Designing a minibinder against a KTSC domain-containing protein

The target is a KTSC domain-containing protein from Betaproteobacteria.

Target sequence: MPPLQSNGGIANASGGAKMAIERKPIRRGGIRSAGYDRGSRILEVEFDNGSIVQHSGVGDEIARRFLASGSPASYYRDNIEDEFTARRIK

Starting binder sequence: SLAEYFISELEALDEEAYELLDLAQAAEPEVQEDIKKLFYILVGNYLEVEKDFNENADKLSKAEQKKIKDMLDDVKASIKSILEIFEAIEAANQ

Backbone model:
Amino acid sequence: MPPLQSNGGIANASGGAKMAIERKPIRRGGIRSAGYDRGSRILEVEFDNGSIVQHSGVGDEIARRFLASGSPASYYRDNIEDEFTARRIK
Amino acid sequence: SLAEYFISELEALDEEAYELLDLAQAAEPEVQEDIKKLFYILVGNYLEVEKDFNENADKLSKAEQKKIKDMLDDVKASIKSILEIFEAIEAANQ
Repeated sequence: MPPLQSNGGIANASGGAKMAIERKPIRRGGIRSAGYDRGSRILEVEFDNGSIVQHSGVGDEIARRFLASGSPASYYRDNIEDEFTARRIK
Repeated sequence: SLAEYFISELEALDEEAYELLDLAQAAEPEVQEDIKKLFYILVGNYLEVEKDFNENADKLSKAEQKKIKDMLDDVKASIKSILEIFEAIEAANQ
């Protein structure tokens, strides 16, 4: 007679396993810090007012150009803000 | 060169704006008015550079115009951040 199931463990969504995206200071143009996770293709931007927005589907090239930009607010406005789905997380 | 003048001026304004942002965020009530005075001086200096750029843009290449316009926009965004801090201070004092 085969034993049926049971699992003694709690089936838990591993939502706590998502690591925070590490951000580097930018401190220019109303942007306090930003970071990019290549695996998830998420660009995270912290603004001077404390809000934090994540953009999904951002490729390496756009993220690299943004993070290296001498005019990050203008780059963000022109290439990211309306081009990639935004989710405010704070 | 004329482009180097604008870039140098805007780099200085950007640096001053970020320093003022830090000061405004940390300001105790007794220094808030002094910091606000410095902020209005910064805004006046920005407007002078913007005016000079608009009056002399035709003496710059298209690439130079775009770079300087982007820098102007970035300083403006920093000024807006500082303004938002003072608006929040004003609301808290009501």

All structures and binding outcomes here are computed predictions, not laboratory measurements.

Does aspartate in place of Ala77, on the binder's third helix, compromise recognition of the target?

Result: No, predicted recognition improves greatly. Like alanine, aspartate rests against target Gly29, but it adds a salt bridge to target Arg77, a plausible source of the gain. Binder Tyr18 also adjusts, reaching target Arg28 and the Gly30 backbone. This variant becomes the template, the design on which further substitutions are made.

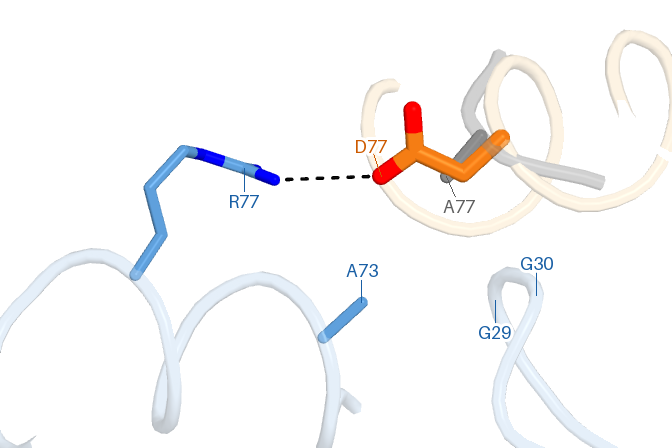
Aspartate in place of Ala77 near target Gly29 and Arg77, with the old side chain gray, the new one orange and target residues blue. Throughout, dashed lines are the polar contacts of just the one model drawn; the text follows the consensus of the predictions, so the two can differ.

Does tryptophan in place of Asp14, on the first helix, make this a better or a worse binder?

Result: A far worse binder, by prediction. Aspartate forms a salt bridge with target Arg28, which a bulky, neutral indole cannot reproduce. The variant has no reliable placement on the target, and the template stands.

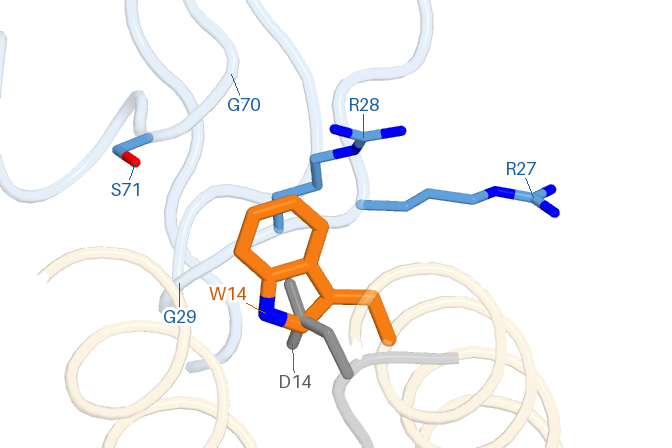
Tryptophan in place of Asp14, near target Arg27, Arg28 and Gly29.

Does threonine in place of Ser81, on the binder's third helix, raise, lower or preserve binding?

Result: It lowers predicted binding sharply. Serine sits against target Asp48 and hydrogen-bonds to it. Threonine keeps the hydroxyl, so its extra methyl may crowd the site, though the modelled complex is too uncertain to tell. Serine stays.

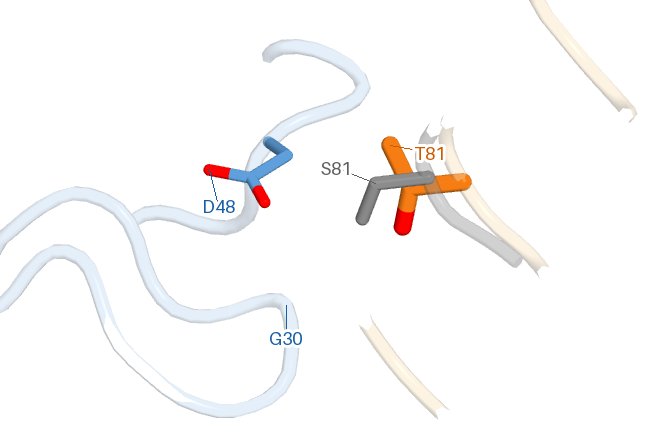
Threonine in place of Ser81, overlaid on the template's pose beside target Gly30 and Asp48.

With lysine in place of Leu21, on the first helix, is the binder likely to gain or lose affinity?

Result: It is expected to lose a great deal. Leucine lies against target Asp48. Lysine might seem a natural partner for that acid, yet no convincing complex emerges, suggesting that nonpolar packing matters more here. Leucine is retained.

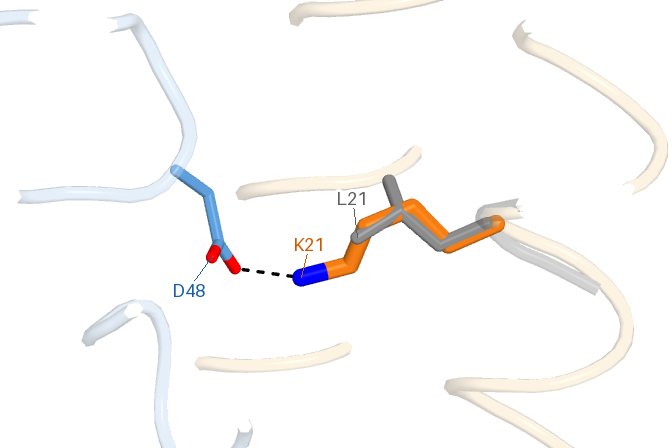
Lysine in place of Leu21, beside target Asp48.

Do histidine in place of Asp73 and glutamate in place of Ser78, both on the binder's third helix, compromise recognition?

Result: Yes, predicted recognition is badly compromised. Asp73 only grazes target Ser74 and Arg77, while Ser78 hydrogen-bonds to the backbone of target Gly29. Glutamate may be too long for that spot, but the variant's position is uncertain and the two effects cannot be separated. Neither substitution is kept.

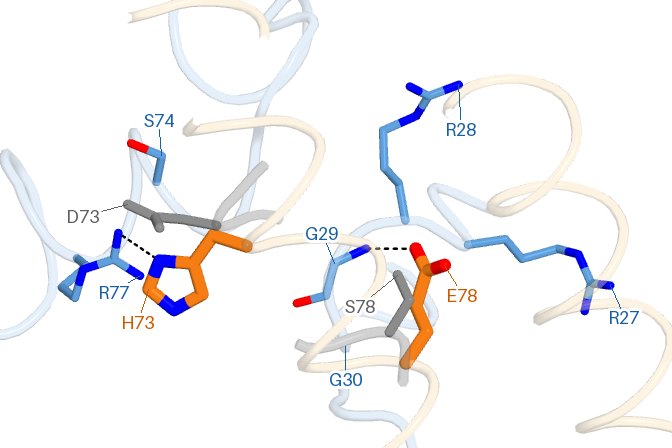
Histidine in place of Asp73 and glutamate in place of Ser78, near target Gly29, Ser74 and Arg77.

Would you expect a better or a worse binder with serine in place of Tyr18, on its first helix?

Result: A much worse binder is predicted. Tyrosine nestles against target Arg27, Arg28 and Asp48, with hydrogen bonds to Arg27, Asp48 and the Gly30 backbone. Serine is probably too small to span these loops, and the variant finds no dependable fit. Tyrosine stays.

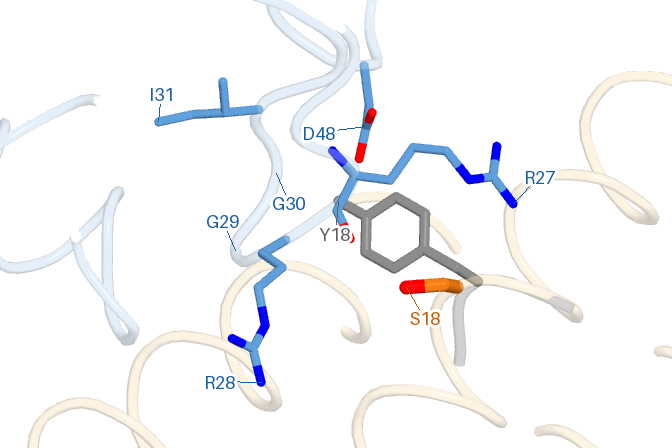
Serine in place of Tyr18, overlaid on the template's pose near target Arg27, Arg28, Gly30 and Asp48.

Does arginine in place of Lys66, on the binder's third helix, raise, lower or preserve binding?

Result: It lowers computed binding greatly. Lysine forms a salt bridge with target Asp78. Arginine keeps the charge, yet the variant cannot be placed reliably, which the contacts do not explain. The template is unchanged.

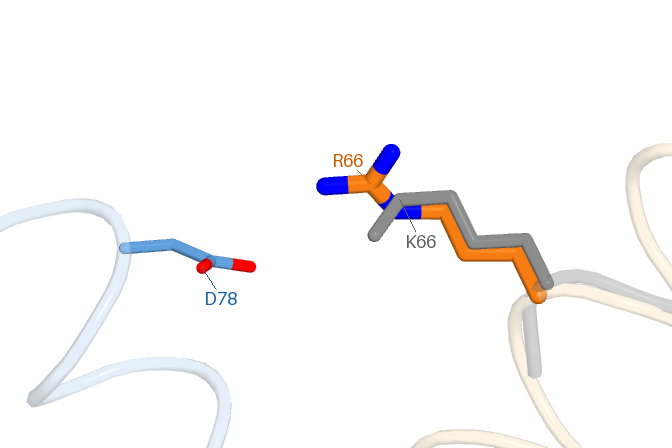
Arginine in place of Lys66, superimposed on the template's pose beside target Asp78.

Is a variant with aspartate in place of Glu15, on the binder's first helix, likely to gain or lose affinity?

Result: It is predicted to gain a great deal. Glutamate makes no lasting contact, whereas aspartate forms a salt bridge with target Arg28. The shorter side chain presumably holds the same charge in a more useful position. This variant becomes the template.

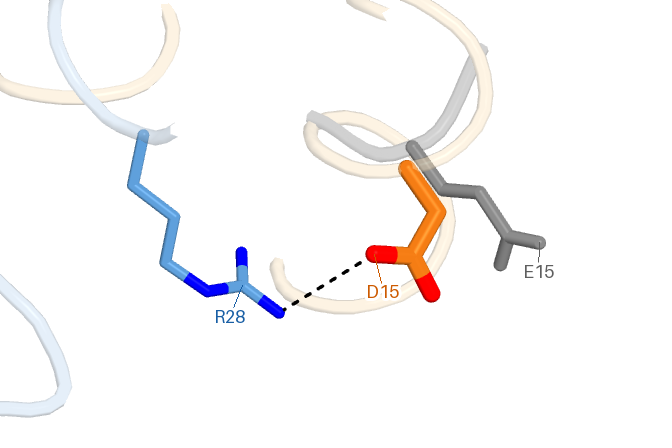
Aspartate in place of Glu15, beside target Arg28.

Do aspartate in place of Glu11 and glutamate in place of Tyr18, both on the binder's first helix, compromise recognition?

Result: Yes, modelled recognition suffers severely. Glu11 only brushes target Arg28, while Tyr18 lies between that residue's loop and target Asp48. No trustworthy complex emerges. Losing the ring is the likelier cause, given the serine variant, though position 11 may contribute. Both substitutions are dropped.

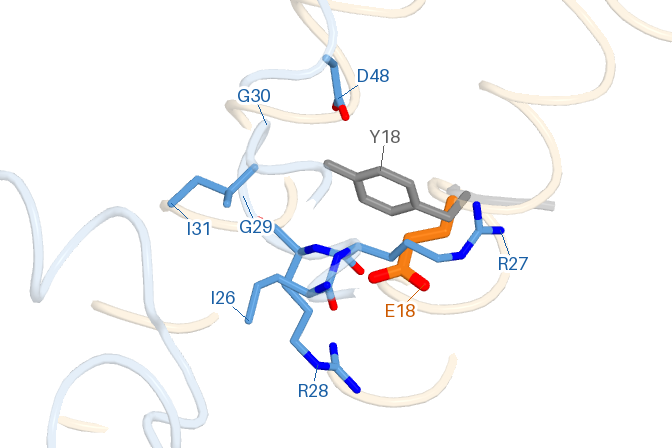
Glutamate in place of Tyr18, overlaid on the template's pose near target Arg27, Arg28 and Asp48.

Do asparagine in place of Met71 and tyrosine in place of Asp74, on the third helix, make a better or a worse binder?

Result: A far worse binder, as modelled. Met71 skims target Gly70 and Ser71. Asp74 tucks against target Gly29, Ser71 and Ala73, hydrogen-bonding to the Ala73 and Ser74 backbone and the Ser74 side chain. A small carboxylate suits the exposed amides at the start of this target helix, and tyrosine probably does not. Still, the variant's placement is unresolved and either substitution could be responsible. Neither is kept.

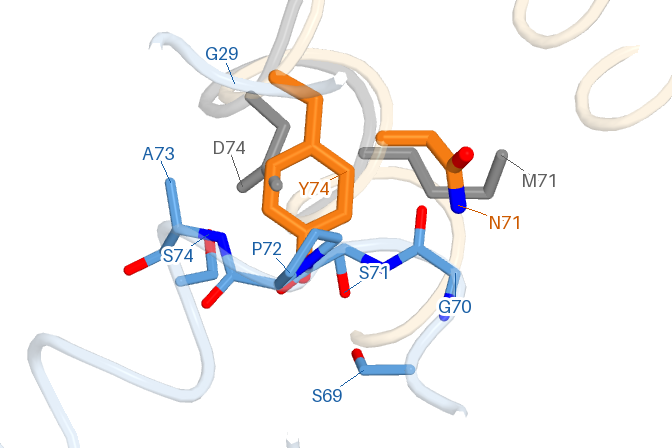
Asparagine in place of Met71 and tyrosine in place of Asp74, overlaid on the template's pose near target Ser71, Ala73 and Ser74.

Does glutamate in place of Lys67, on the binder's third helix, raise, lower or preserve binding?

Result: It roughly preserves predicted binding. Neither side chain steadily engages the target, which may be why reversing the charge matters so little. The template keeps lysine.

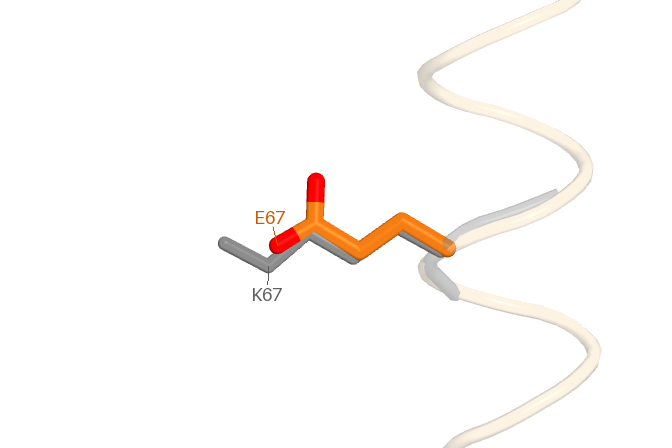
Glutamate in place of Lys67, with no target residue near enough to draw.

With aspartate in place of Tyr18 on the first helix and lysine in place of Ser81 on the third, is the binder likely to gain or lose affinity?

Result: A large loss is expected. Both original residues touch and hydrogen-bond to target Asp48. The new charges look complementary to target Arg27, Arg28 and Asp48, but no credible complex forms, so charge apparently cannot replace fit. The blame cannot be apportioned, and the template stands.

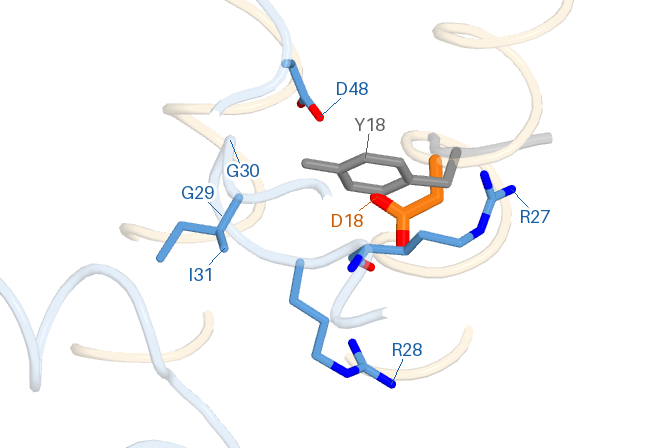
Aspartate in place of Tyr18, superimposed on the template's pose near target Arg27, Arg28 and Asp48.

Does lysine in place of Gln25, on the binder's first helix, compromise recognition?

Result: Yes, predicted recognition falls steeply. Glutamine has only glancing contact with target Arg32. Lysine gains a hydrogen bond to the backbone of target Asp48 but brings its positive charge close to Arg32. Elsewhere, binder Asp22 pairs with Arg32, binder Tyr18 trades a hydrogen bond with target Arg27 for one with Ile31, and binder Lys66 loses its bridge to target Asp78. Repulsion and the lost contacts may outweigh the gains. Glutamine stays.

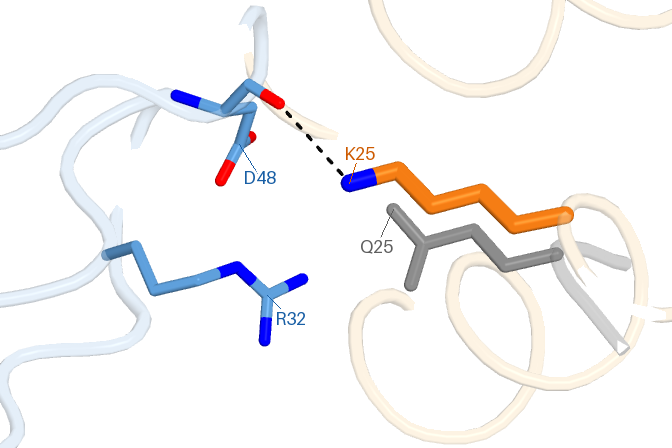
Lysine in place of Gln25, near target Arg32 and Asp48.

Does leucine in place of Met71, on the third helix, give a better or a worse binder?

Result: A better binder, by prediction. Both side chains only skim target Gly70 and Ser71. Binder Ile85 now meets target Asp48, while binder Tyr18 loses its backbone hydrogen bond to target Arg27, Lys66 its bridge to target Asp78, and Asp74 its packing against target Gly29. These shifts do not clearly explain the gain. This variant becomes the template.

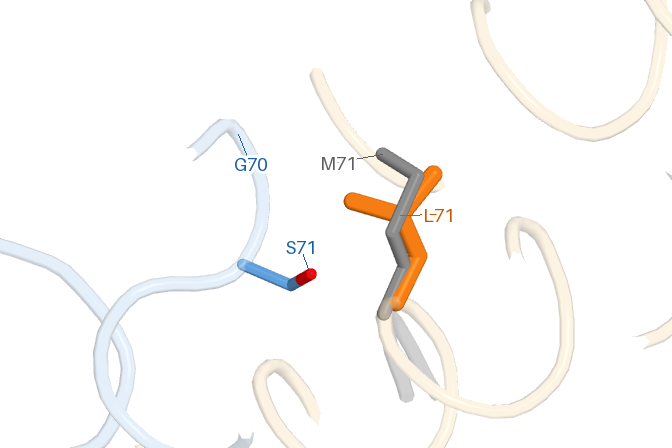
Leucine in place of Met71, near target Gly70 and Ser71.

Does leucine in place of Asp77, on the binder's third helix, raise, lower or preserve binding?

Result: It more or less preserves computed binding. Leucine still rests on target Gly29 but gives up the salt bridge to target Arg77. Binder Asp70 takes over that pairing, which probably compensates. The template keeps aspartate.

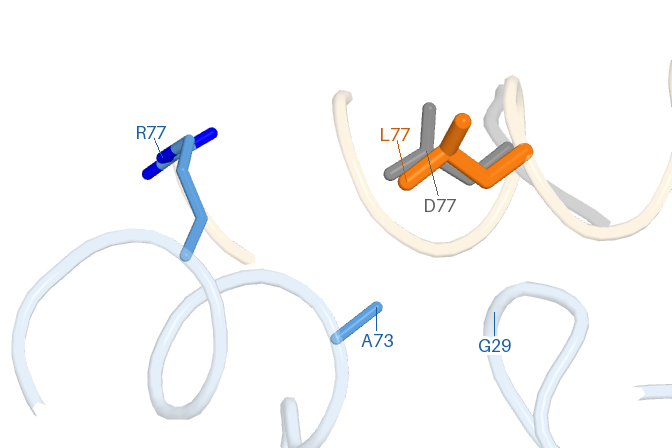
Leucine in place of Asp77, near target Gly29, Ala73 and Arg77.

With tyrosine in place of Ala24 on the first helix and glutamate in place of Ala63 on the third, is the binder likely to gain or lose affinity?

Result: It is predicted to gain. Neither position holds a contact with the target, before or after. Elsewhere, binder Glu11 replaces Asp15 in bridging to target Arg28, binder Leu71 settles against that arginine, and binder Tyr18 regains its backbone hydrogen bond to target Arg27. The benefit seems indirect and cannot be credited to either substitution alone. Both enter the template.

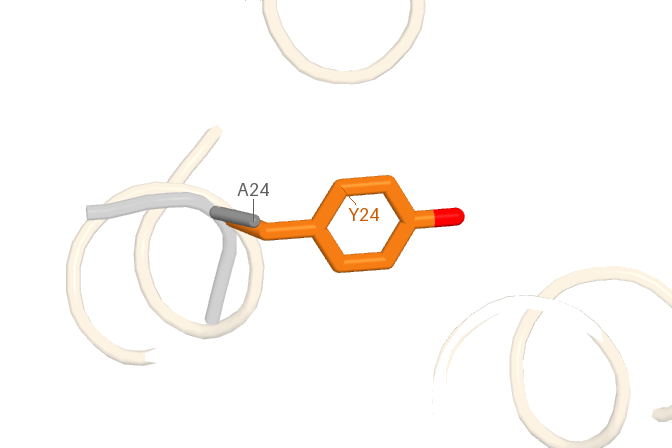
Tyrosine in place of Ala24, with no target residue close enough to show.

Does alanine in place of Asp34, on the binder's second helix, compromise recognition?

Result: No, predicted recognition is essentially unaffected. Neither residue makes lasting contact with the target, so the charge seems dispensable. The template keeps aspartate.

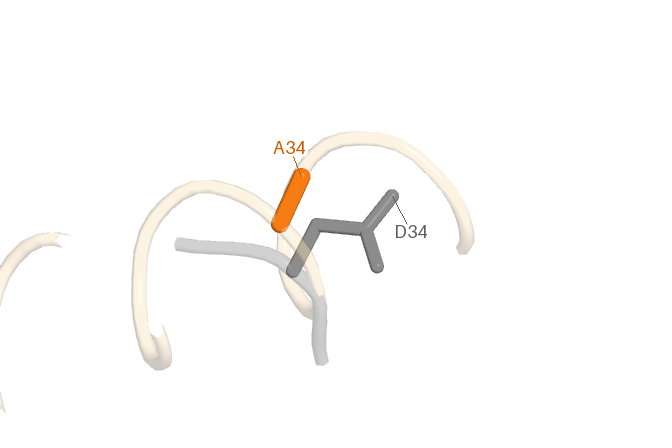
Alanine in place of Asp34, with no target residue within drawing range.

The best design overall carries aspartate in place of both Glu15 and Ala77, tyrosine in place of Ala24, glutamate in place of Ala63 and leucine in place of Met71. It is predicted to bind far better than the starting design, through a confidently modelled interface.

Final binder sequence: SLAEYFISELEALDDEAYELLDLYQAAEPEVQEDIKKLFYILVGNYLEVEKDFNENADKLSKEEQKKIKDLLDDVKDSIKSILEIFEAIEAANQ

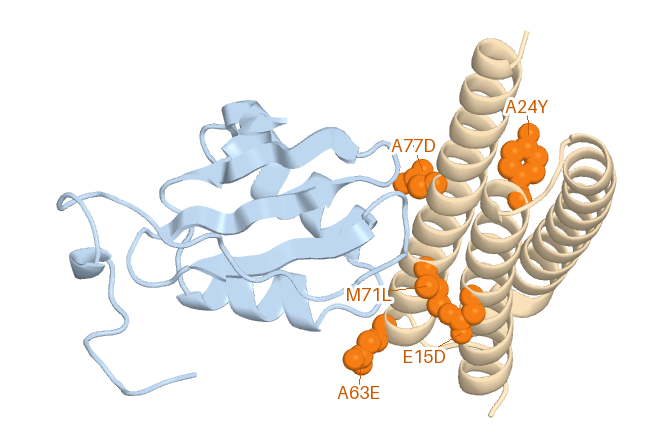
The whole final complex, with the target pale blue, the binder pale orange and side chains that differ from the start as orange spheres.

What, then, does this target want? On the binder's first helix, the predictions favor acids facing the target's arginines: Asp14, helped by Glu11 or Asp15, for Arg28, and Asp22 for Arg27. They also favor tyrosine at 18, spanning that loop and target Asp48, and leucine over lysine at 21.

On the third helix, they favor Asp74 at the start of the target helix bearing Ala73 and Ser74, with binder Asp70 alongside. Small serines at 78 and 81 hydrogen-bond to target Gly29 and Asp48 respectively, while binder Leu71 and Ile85 supply nonpolar packing. Target Arg77 appears to want an acidic partner, which binder position 77 or 70 can provide.

The predictions disfavor removing the ring at binder position 18, putting a bulky neutral residue at 14, enlarging Ser81 and placing positive charge near target Arg32. Larger residues at binder positions 74 and 78 are suspect too, though tried only alongside other substitutions. Positions 34 and 67 tolerate the changes tried, but near the interface even a conservative substitution needs checking: the predictions strongly prefer aspartate to glutamate at 15, and lysine to arginine at 66.